# Side-chain chemistry of a minibinder against Trichoderma SSCRP

The site on the SSCRP protein from Trichoderma poses a mixed chemical problem. A strand offers backbone hydrogen bonds and nonpolar surface, but around it lie polar loops and acidic side chains, which are costly to strip of water. A binder, here a minibinder of 69 residues, has to accommodate both kinds of surface.

Target sequence: MQLFAVFAAATTLIAGSNALFIPRNIHVADFRLFSDEGCYNGNLGVWTVIDDDFKNGECKGLNDSEPKSLSLTDINKGCTVTAYTDEKCTKGKKDFTKGHCYDNKAGWKAWSMKCDYKD

Starting binder: QPPYSYGTPPSEDSLLYDIQFLNEKGKKGFVRVWALDEDEAKINADLVLAEMNGKPMKIEILSVEEIKR

Co-folded model of the target and the binder:
Amino acid sequence: MQLFAVFAAATTLIAGSNALFIPRNIHVADFRLFSDEGCYNGNLGVWTVIDDDFKNGECKGLNDSEPKSLSLTDINKGCTVTAYTDEKCTKGKKDFTKGHCYDNKAGWKAWSMKCDYKD
Amino acid sequence: QPPYSYGTPPSEDSLLYDIQFLNEKGKKGFVRVWALDEDEAKINADLVLAEMNGKPMKIEILSVEEIKR
């Protein structure tokens, strides 16, 4: 894929709106967080992951959330989201699949993402 | 993805907002929504959370911040 050749030719020929030709906030995945097990009670919101949020394998925190359950609601083809039970993404590794609720009584502490197109 | 517009911007002018809130149990939560301004972001946060929750969700908004690249 000749990204620079194609995008440079297309974007530079349409002056004045350069930010519009560089994709921004590209959606990758959404997952729900809950303070209780079972992905129902204690709603802590929905994390929308965009392309600029991560590098493949980068360990990410869950901010001040205290989730005991996580649910993957959407993810682009070729991407995998993983949760961990430590803050350094070394313990309790679990890859998420849509349509499942992933409980952890001690709480999930971190996440990472890998997408094939970023390799 | 169609049912939850928070993932894909509804227009090229949409901005992405990070919203921190306290849920009904006093726990801090986090949601991102697409919106044209902060007021719309608050409305969209309520709508997104209610839709994902299957019913209205009582929250206290703590902050609304536009994500800038």

All structures and outcomes are computed, with no assay behind them. Each variant is built on and compared with the reference, the best design so far. Residues belong to the binder unless marked as the target's.

## 1. Q1H and Y4Q

Q1 and Y4 lie in the N-terminal loop, and neither makes steady contact with the target. Predicted binding shows essentially no change, and the reference stands. H1 and Q4 are equally detached, which probably explains the tolerance.

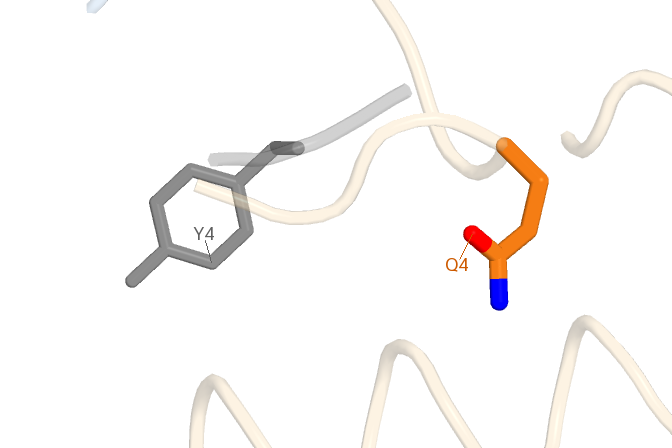
Y4Q, with the old binder laid onto the new pose and no target residue near enough to draw; close-ups show old side chains gray, new ones orange and target residues blue. In every panel, a dashed line is a polar contact in that particular model; the text counts only contacts that most of the models share.

## 2. Y6R and L49K

Loop residue Y6 packs against target D30 and V46, while helix residue L49 grazes target N43 and G45. The predicted consequence is weakened binding, and the pair is dropped. R6 only brushes target D30, forming no salt bridge, and K49 has no steady contact. Lost nonpolar packing may outweigh a new contact between S5 and target T48.

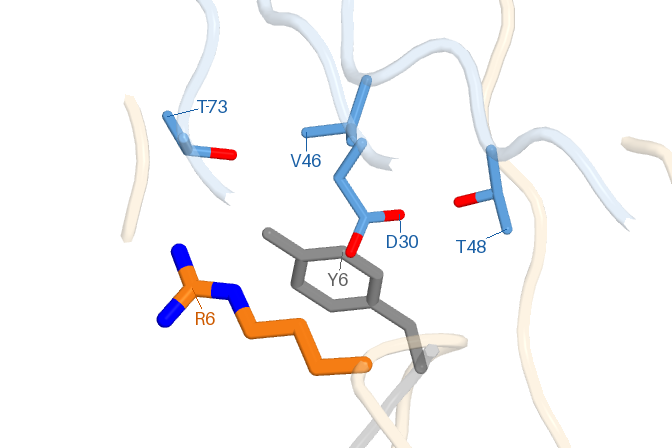
Y6R with target D30, V46, T48 and T73.

## 3. N23Q and F30L

N23, in the first strand, hydrogen-bonds to the backbone of target N43. F30, in the second, pairs with the backbone of target L44 and V46 and rests against target W47. With these mutations, modelled binding goes down, so neither is kept. L30 preserves those contacts, but Q23 loses its hydrogen bond, and the salt bridge from K25 to target D36 disappears. The longer amide is a plausible, though unisolated, cause.

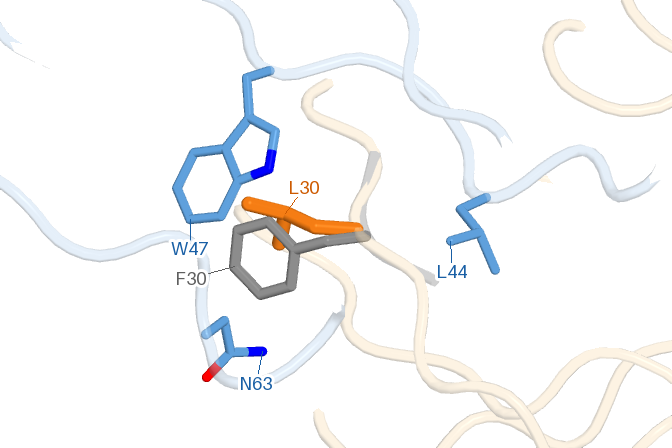
F30L with target L44, W47 and N63.

## 4. K28Y and R32H

Both mutations remove a positive charge from the second strand. K28 forms a salt bridge with target D64; R32 forms one with target D53, and also packs on target T48 and bonds to its backbone. The pair is predicted to reduce affinity and is discarded. No reliable pose emerges, so blaming the lost charges remains conjecture.

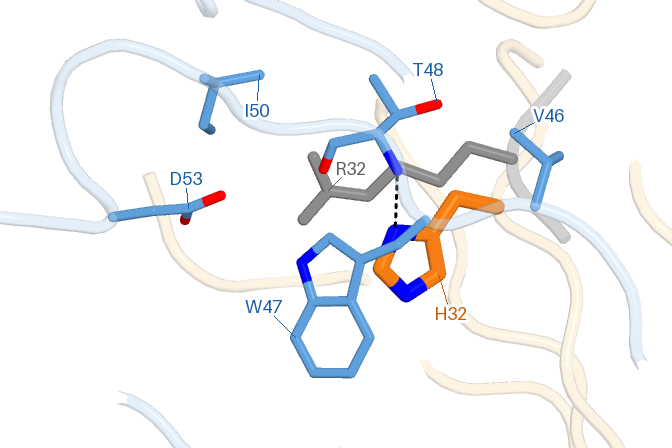
R32H with target V46, W47, T48, I50 and D53.

## 5. G7Y and K28R

Loop residue G7 lies lightly against target H27, D30 and T48, and K28 is paired with target D64. Predicted binding moves in neither direction, leaving the reference in place. Y7 packs on target H27, but the pose shifts and R28 forms no salt bridge. Y6 also loses target V46, and R69 its bridge to target D52. Gains and losses may cancel.

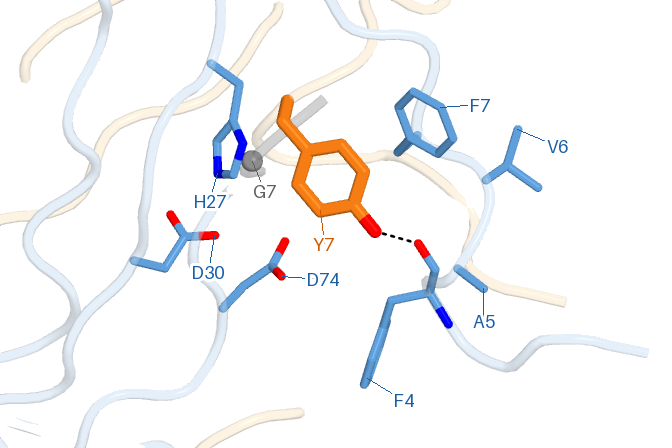
G7Y with nearby target residues, including H27, D30 and D74.

## 6. Q1Y and F30M

Q1 is free of the target, whereas F30 pairs with its strand and touches target W47. The computed result is preserved binding, and the reference is unchanged. Y1 stays detached. M30 keeps the backbone bonds and packs against target L33, W47 and L62, suggesting that a flexible hydrophobic chain can replace the ring.

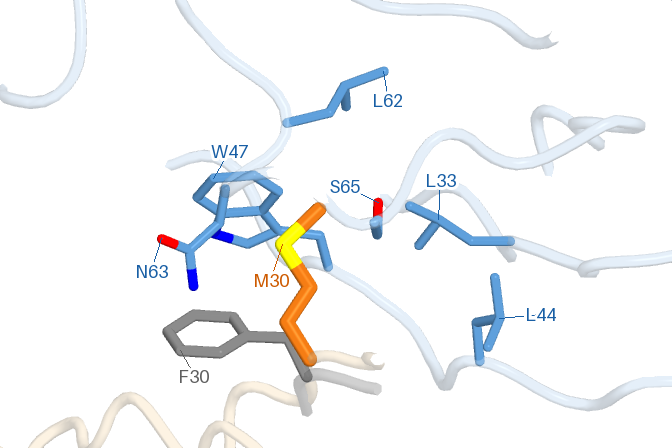
F30M with target L33, L44, W47, L62, N63 and S65.

## 7. K25Y and A50K

K25, in the loop between the strands, forms a salt bridge with target D36; helix residue A50 has no steady target contact. When both are mutated, predicted binding goes up, and this variant becomes the reference. Y25 packs on target G42, K27 gains contact with target S35, and K50 stays clear. Glycine leaves backbone exposed for a ring to cover, which may be worth more than a solvated ion pair, though A50K could contribute indirectly.

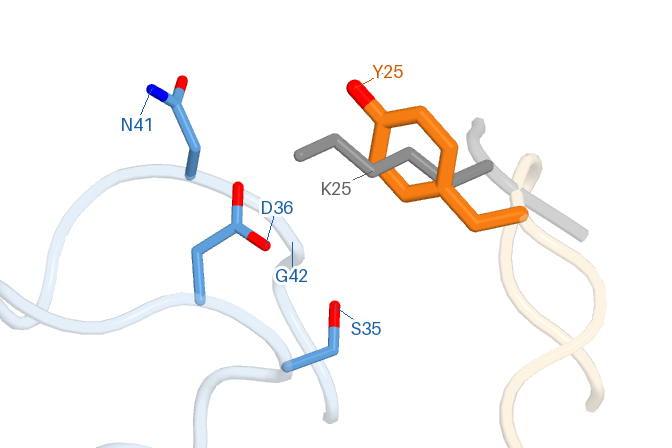
K25Y with target S35, D36, N41 and G42.

## 8. G29S and K55H

G29, in the second strand, skims target L44, and loop residue K55 skims target N41. This combination is strongly affinity-reducing in the prediction and is set aside. Its pose is too uncertain to interpret. A side chain at position 29 might crowd the paired strands, but K55H cannot be excluded.

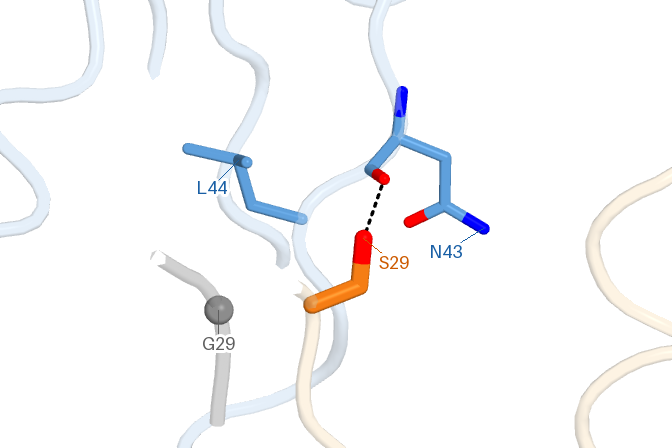
G29S with target N43 and L44.

## 9. P3D and V31L

P3, in the N-terminal loop, has no steady contact, and strand residue V31 now only just reaches target V46. The predicted direction of binding is upward, and both mutations enter the reference. L31 packs on target V46, while D3 merely grazes target T73. Leucine's longer reach is the likelier explanation, and the gain comes despite M52 losing its backbone hydrogen bond to target R32.

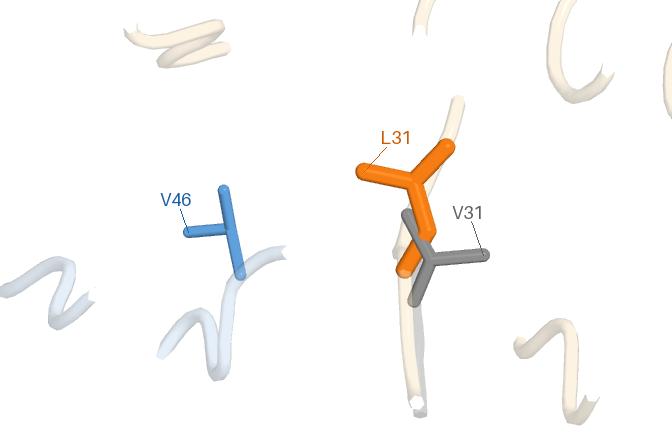
V31L with target V46.

## 10. G7Y and W34Y

G7 is in marginal contact with target H27, and W34, in the second strand, packs on target N25. Strengthened binding is the modelled consequence, making this the new reference. Y7 lies against target H27, whereas the smaller Y34 only brushes target R24 and N25. Ring packing on histidine may help, as it may have offset losses in variant 5, but G7Y is never tested alone.

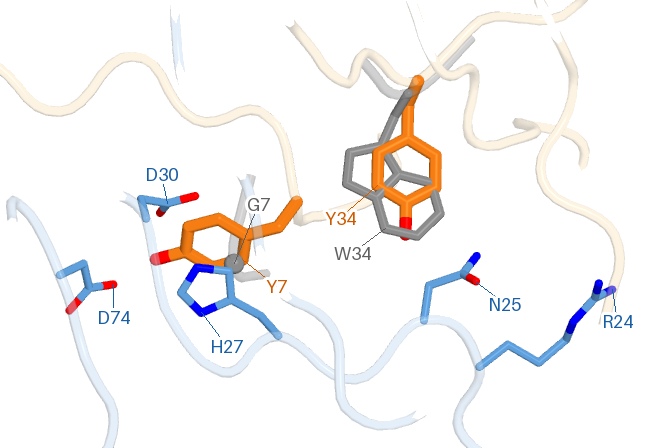
G7Y and W34Y with target R24, N25, H27, D30 and D74.

## 11. F21Q and L49N

F21, in the first strand, covers target L44 and G45, and L49 lightly touches target N43 and G45. If both become amides, expected binding falls sharply, so the reference is retained. Q21 makes only glancing contacts, the pose shifts, and N23 loses its hold on target S35 and L44. New hydrogen bonds, including one from N49 to target N43, apparently cannot replace the nonpolar cover.

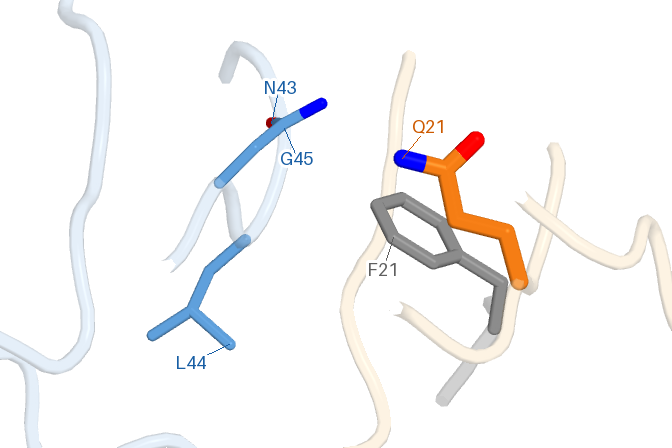
F21Q with target N43, L44 and G45.

## 12. R32N and I67K

R32 engages target T48 and D53, while I67, near the C-terminus, grazes target N25. The pair is computed to reduce affinity greatly and is not adopted. N32 keeps the contacts with target T48 but loses the salt bridge. K67 packs on target I50 and takes over the bridge to target D53, in a shifted pose where K28 no longer bonds to target N63. Where the charge comes from may therefore matter.

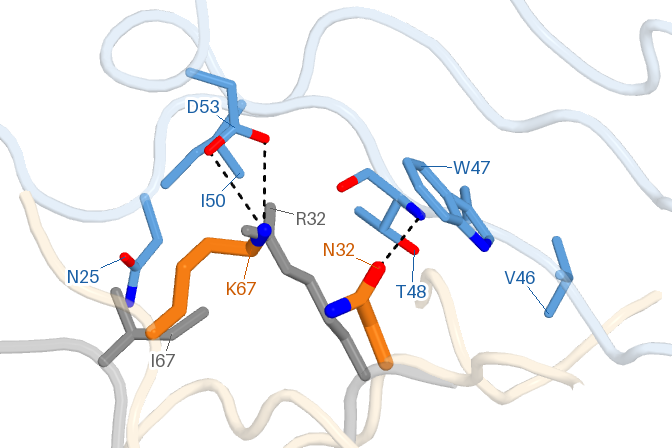
R32N and I67K with target N25, V46, W47, T48, I50 and D53.

## 13. L31I and M52Q

L31 packs on target V46, and helix residue M52 spans target R32, N43, G45 and V46. Predicted binding turns steeply downward, and the reference holds. I31 hardly reaches target V46, and Q52 trades its packing for a backbone hydrogen bond to target R32. The pose shifts, bringing N53 to target N43 and K55 to target Y40. Both mutations uncover the same valine, a likely source of the loss.

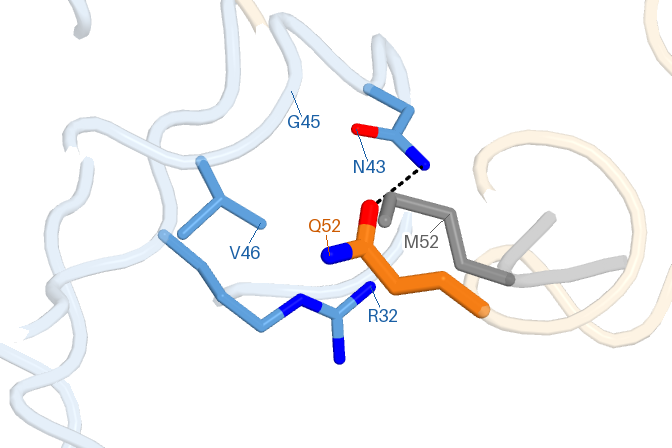
M52Q with target R32, N43, G45 and V46.

## 14. S5E and Y25W

Loop residue S5 has no steady contact, and Y25 rests on target G42. The predicted consequence is much weaker binding, and both mutations are left behind. E5 is detached and W25 still covers the glycine, so their own contacts explain little. The pose shifts, costing N23 its contacts with target S35 and L44 and K28 its bond to target N63; the bulkier ring may be responsible.

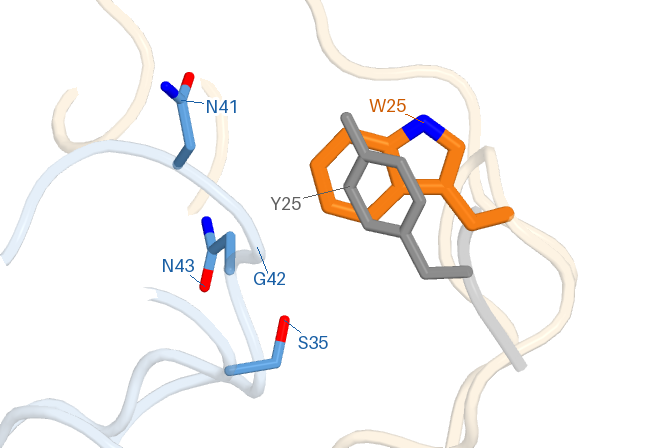
Y25W with target S35, N41, G42 and N43.

## 15. D3E and S5A

D3 now sits near the like charge of target D30, and S5 is clear of the target. With these mutations, modelled binding stays about level, so the reference is kept. Neither E3 nor A5 makes steady contact, suggesting that the nearby like charge costs little.

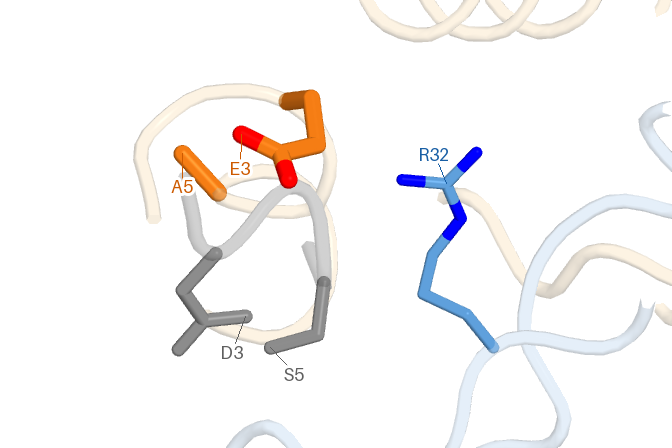
D3E and S5A with target R32, the old binder laid onto the new pose.

## 16. K55N and R69S

K55 grazes target N41, while the terminal R69 packs on target I50 and D52 and forms salt bridges with target D52 and D53. The pair is predicted to be severely affinity-reducing and is not carried forward. N55 has no steady contact, S69 scarcely reaches target D52, and the pose shifts, loosening N23 and K28. The lost salt bridges are the most evident cause, although variant 8 also pairs a change at K55 with a large decline.

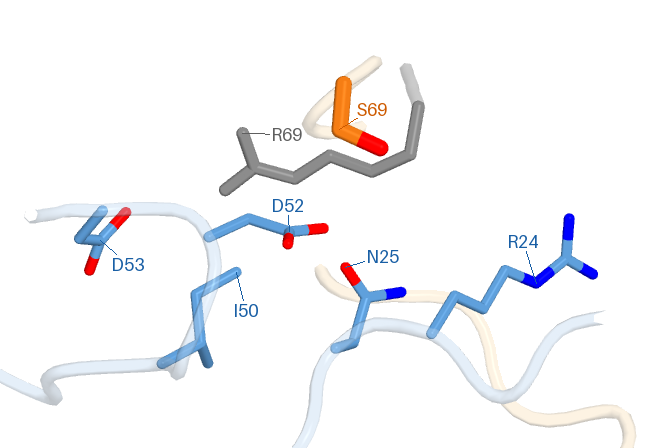
R69S with target R24, N25, I50, D52 and D53.

## What the target asks of a binder

The best design is variant 10, carrying P3D, G7Y, K25Y, V31L, W34Y and A50K. Its interface is modelled with confidence, and its predicted binding is far better than that of the starting binder.

Final binder: QPDYSYYTPPSEDSLLYDIQFLNEYGKKGFLRVYALDEDEAKINADLVLKEMNGKPMKIEILSVEEIKR

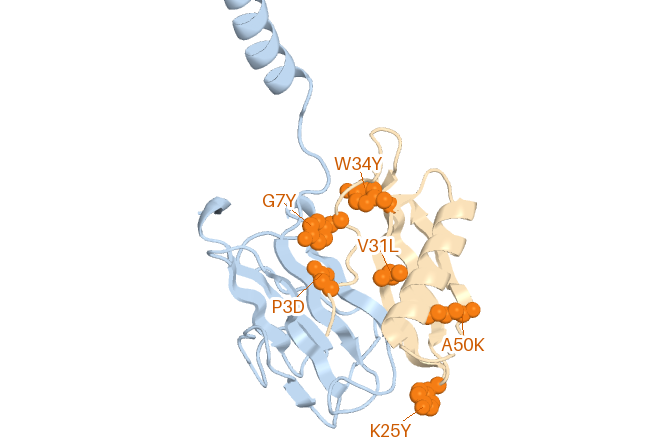
The final complex, with the target pale blue, the binder pale orange and side chains that differ from the start as orange spheres.

Because every variant carries two mutations, preferences at single positions are inferences. The predictions favor backbone pairing between position 30 and target L44 and V46, with phenylalanine or methionine against target W47. They favor nonpolar cover along that strand, from F21 over target L44 and G45 and from L31 and M52 over target V46. At the margins, tyrosines at positions 7 and 25 suit target H27 and G42, and the short amide of N23 suits target S35 and N43. Arginines at positions 32 and 69 complement the acidic helix at target D52 and D53.

The predictions disfavor polar replacements at positions 21 and 52, loss of either arginine and, less certainly, added bulk at G29 or Y25. New hydrogen bonds or salt bridges are best not bought at the expense of this central packing or of the pose that supports it.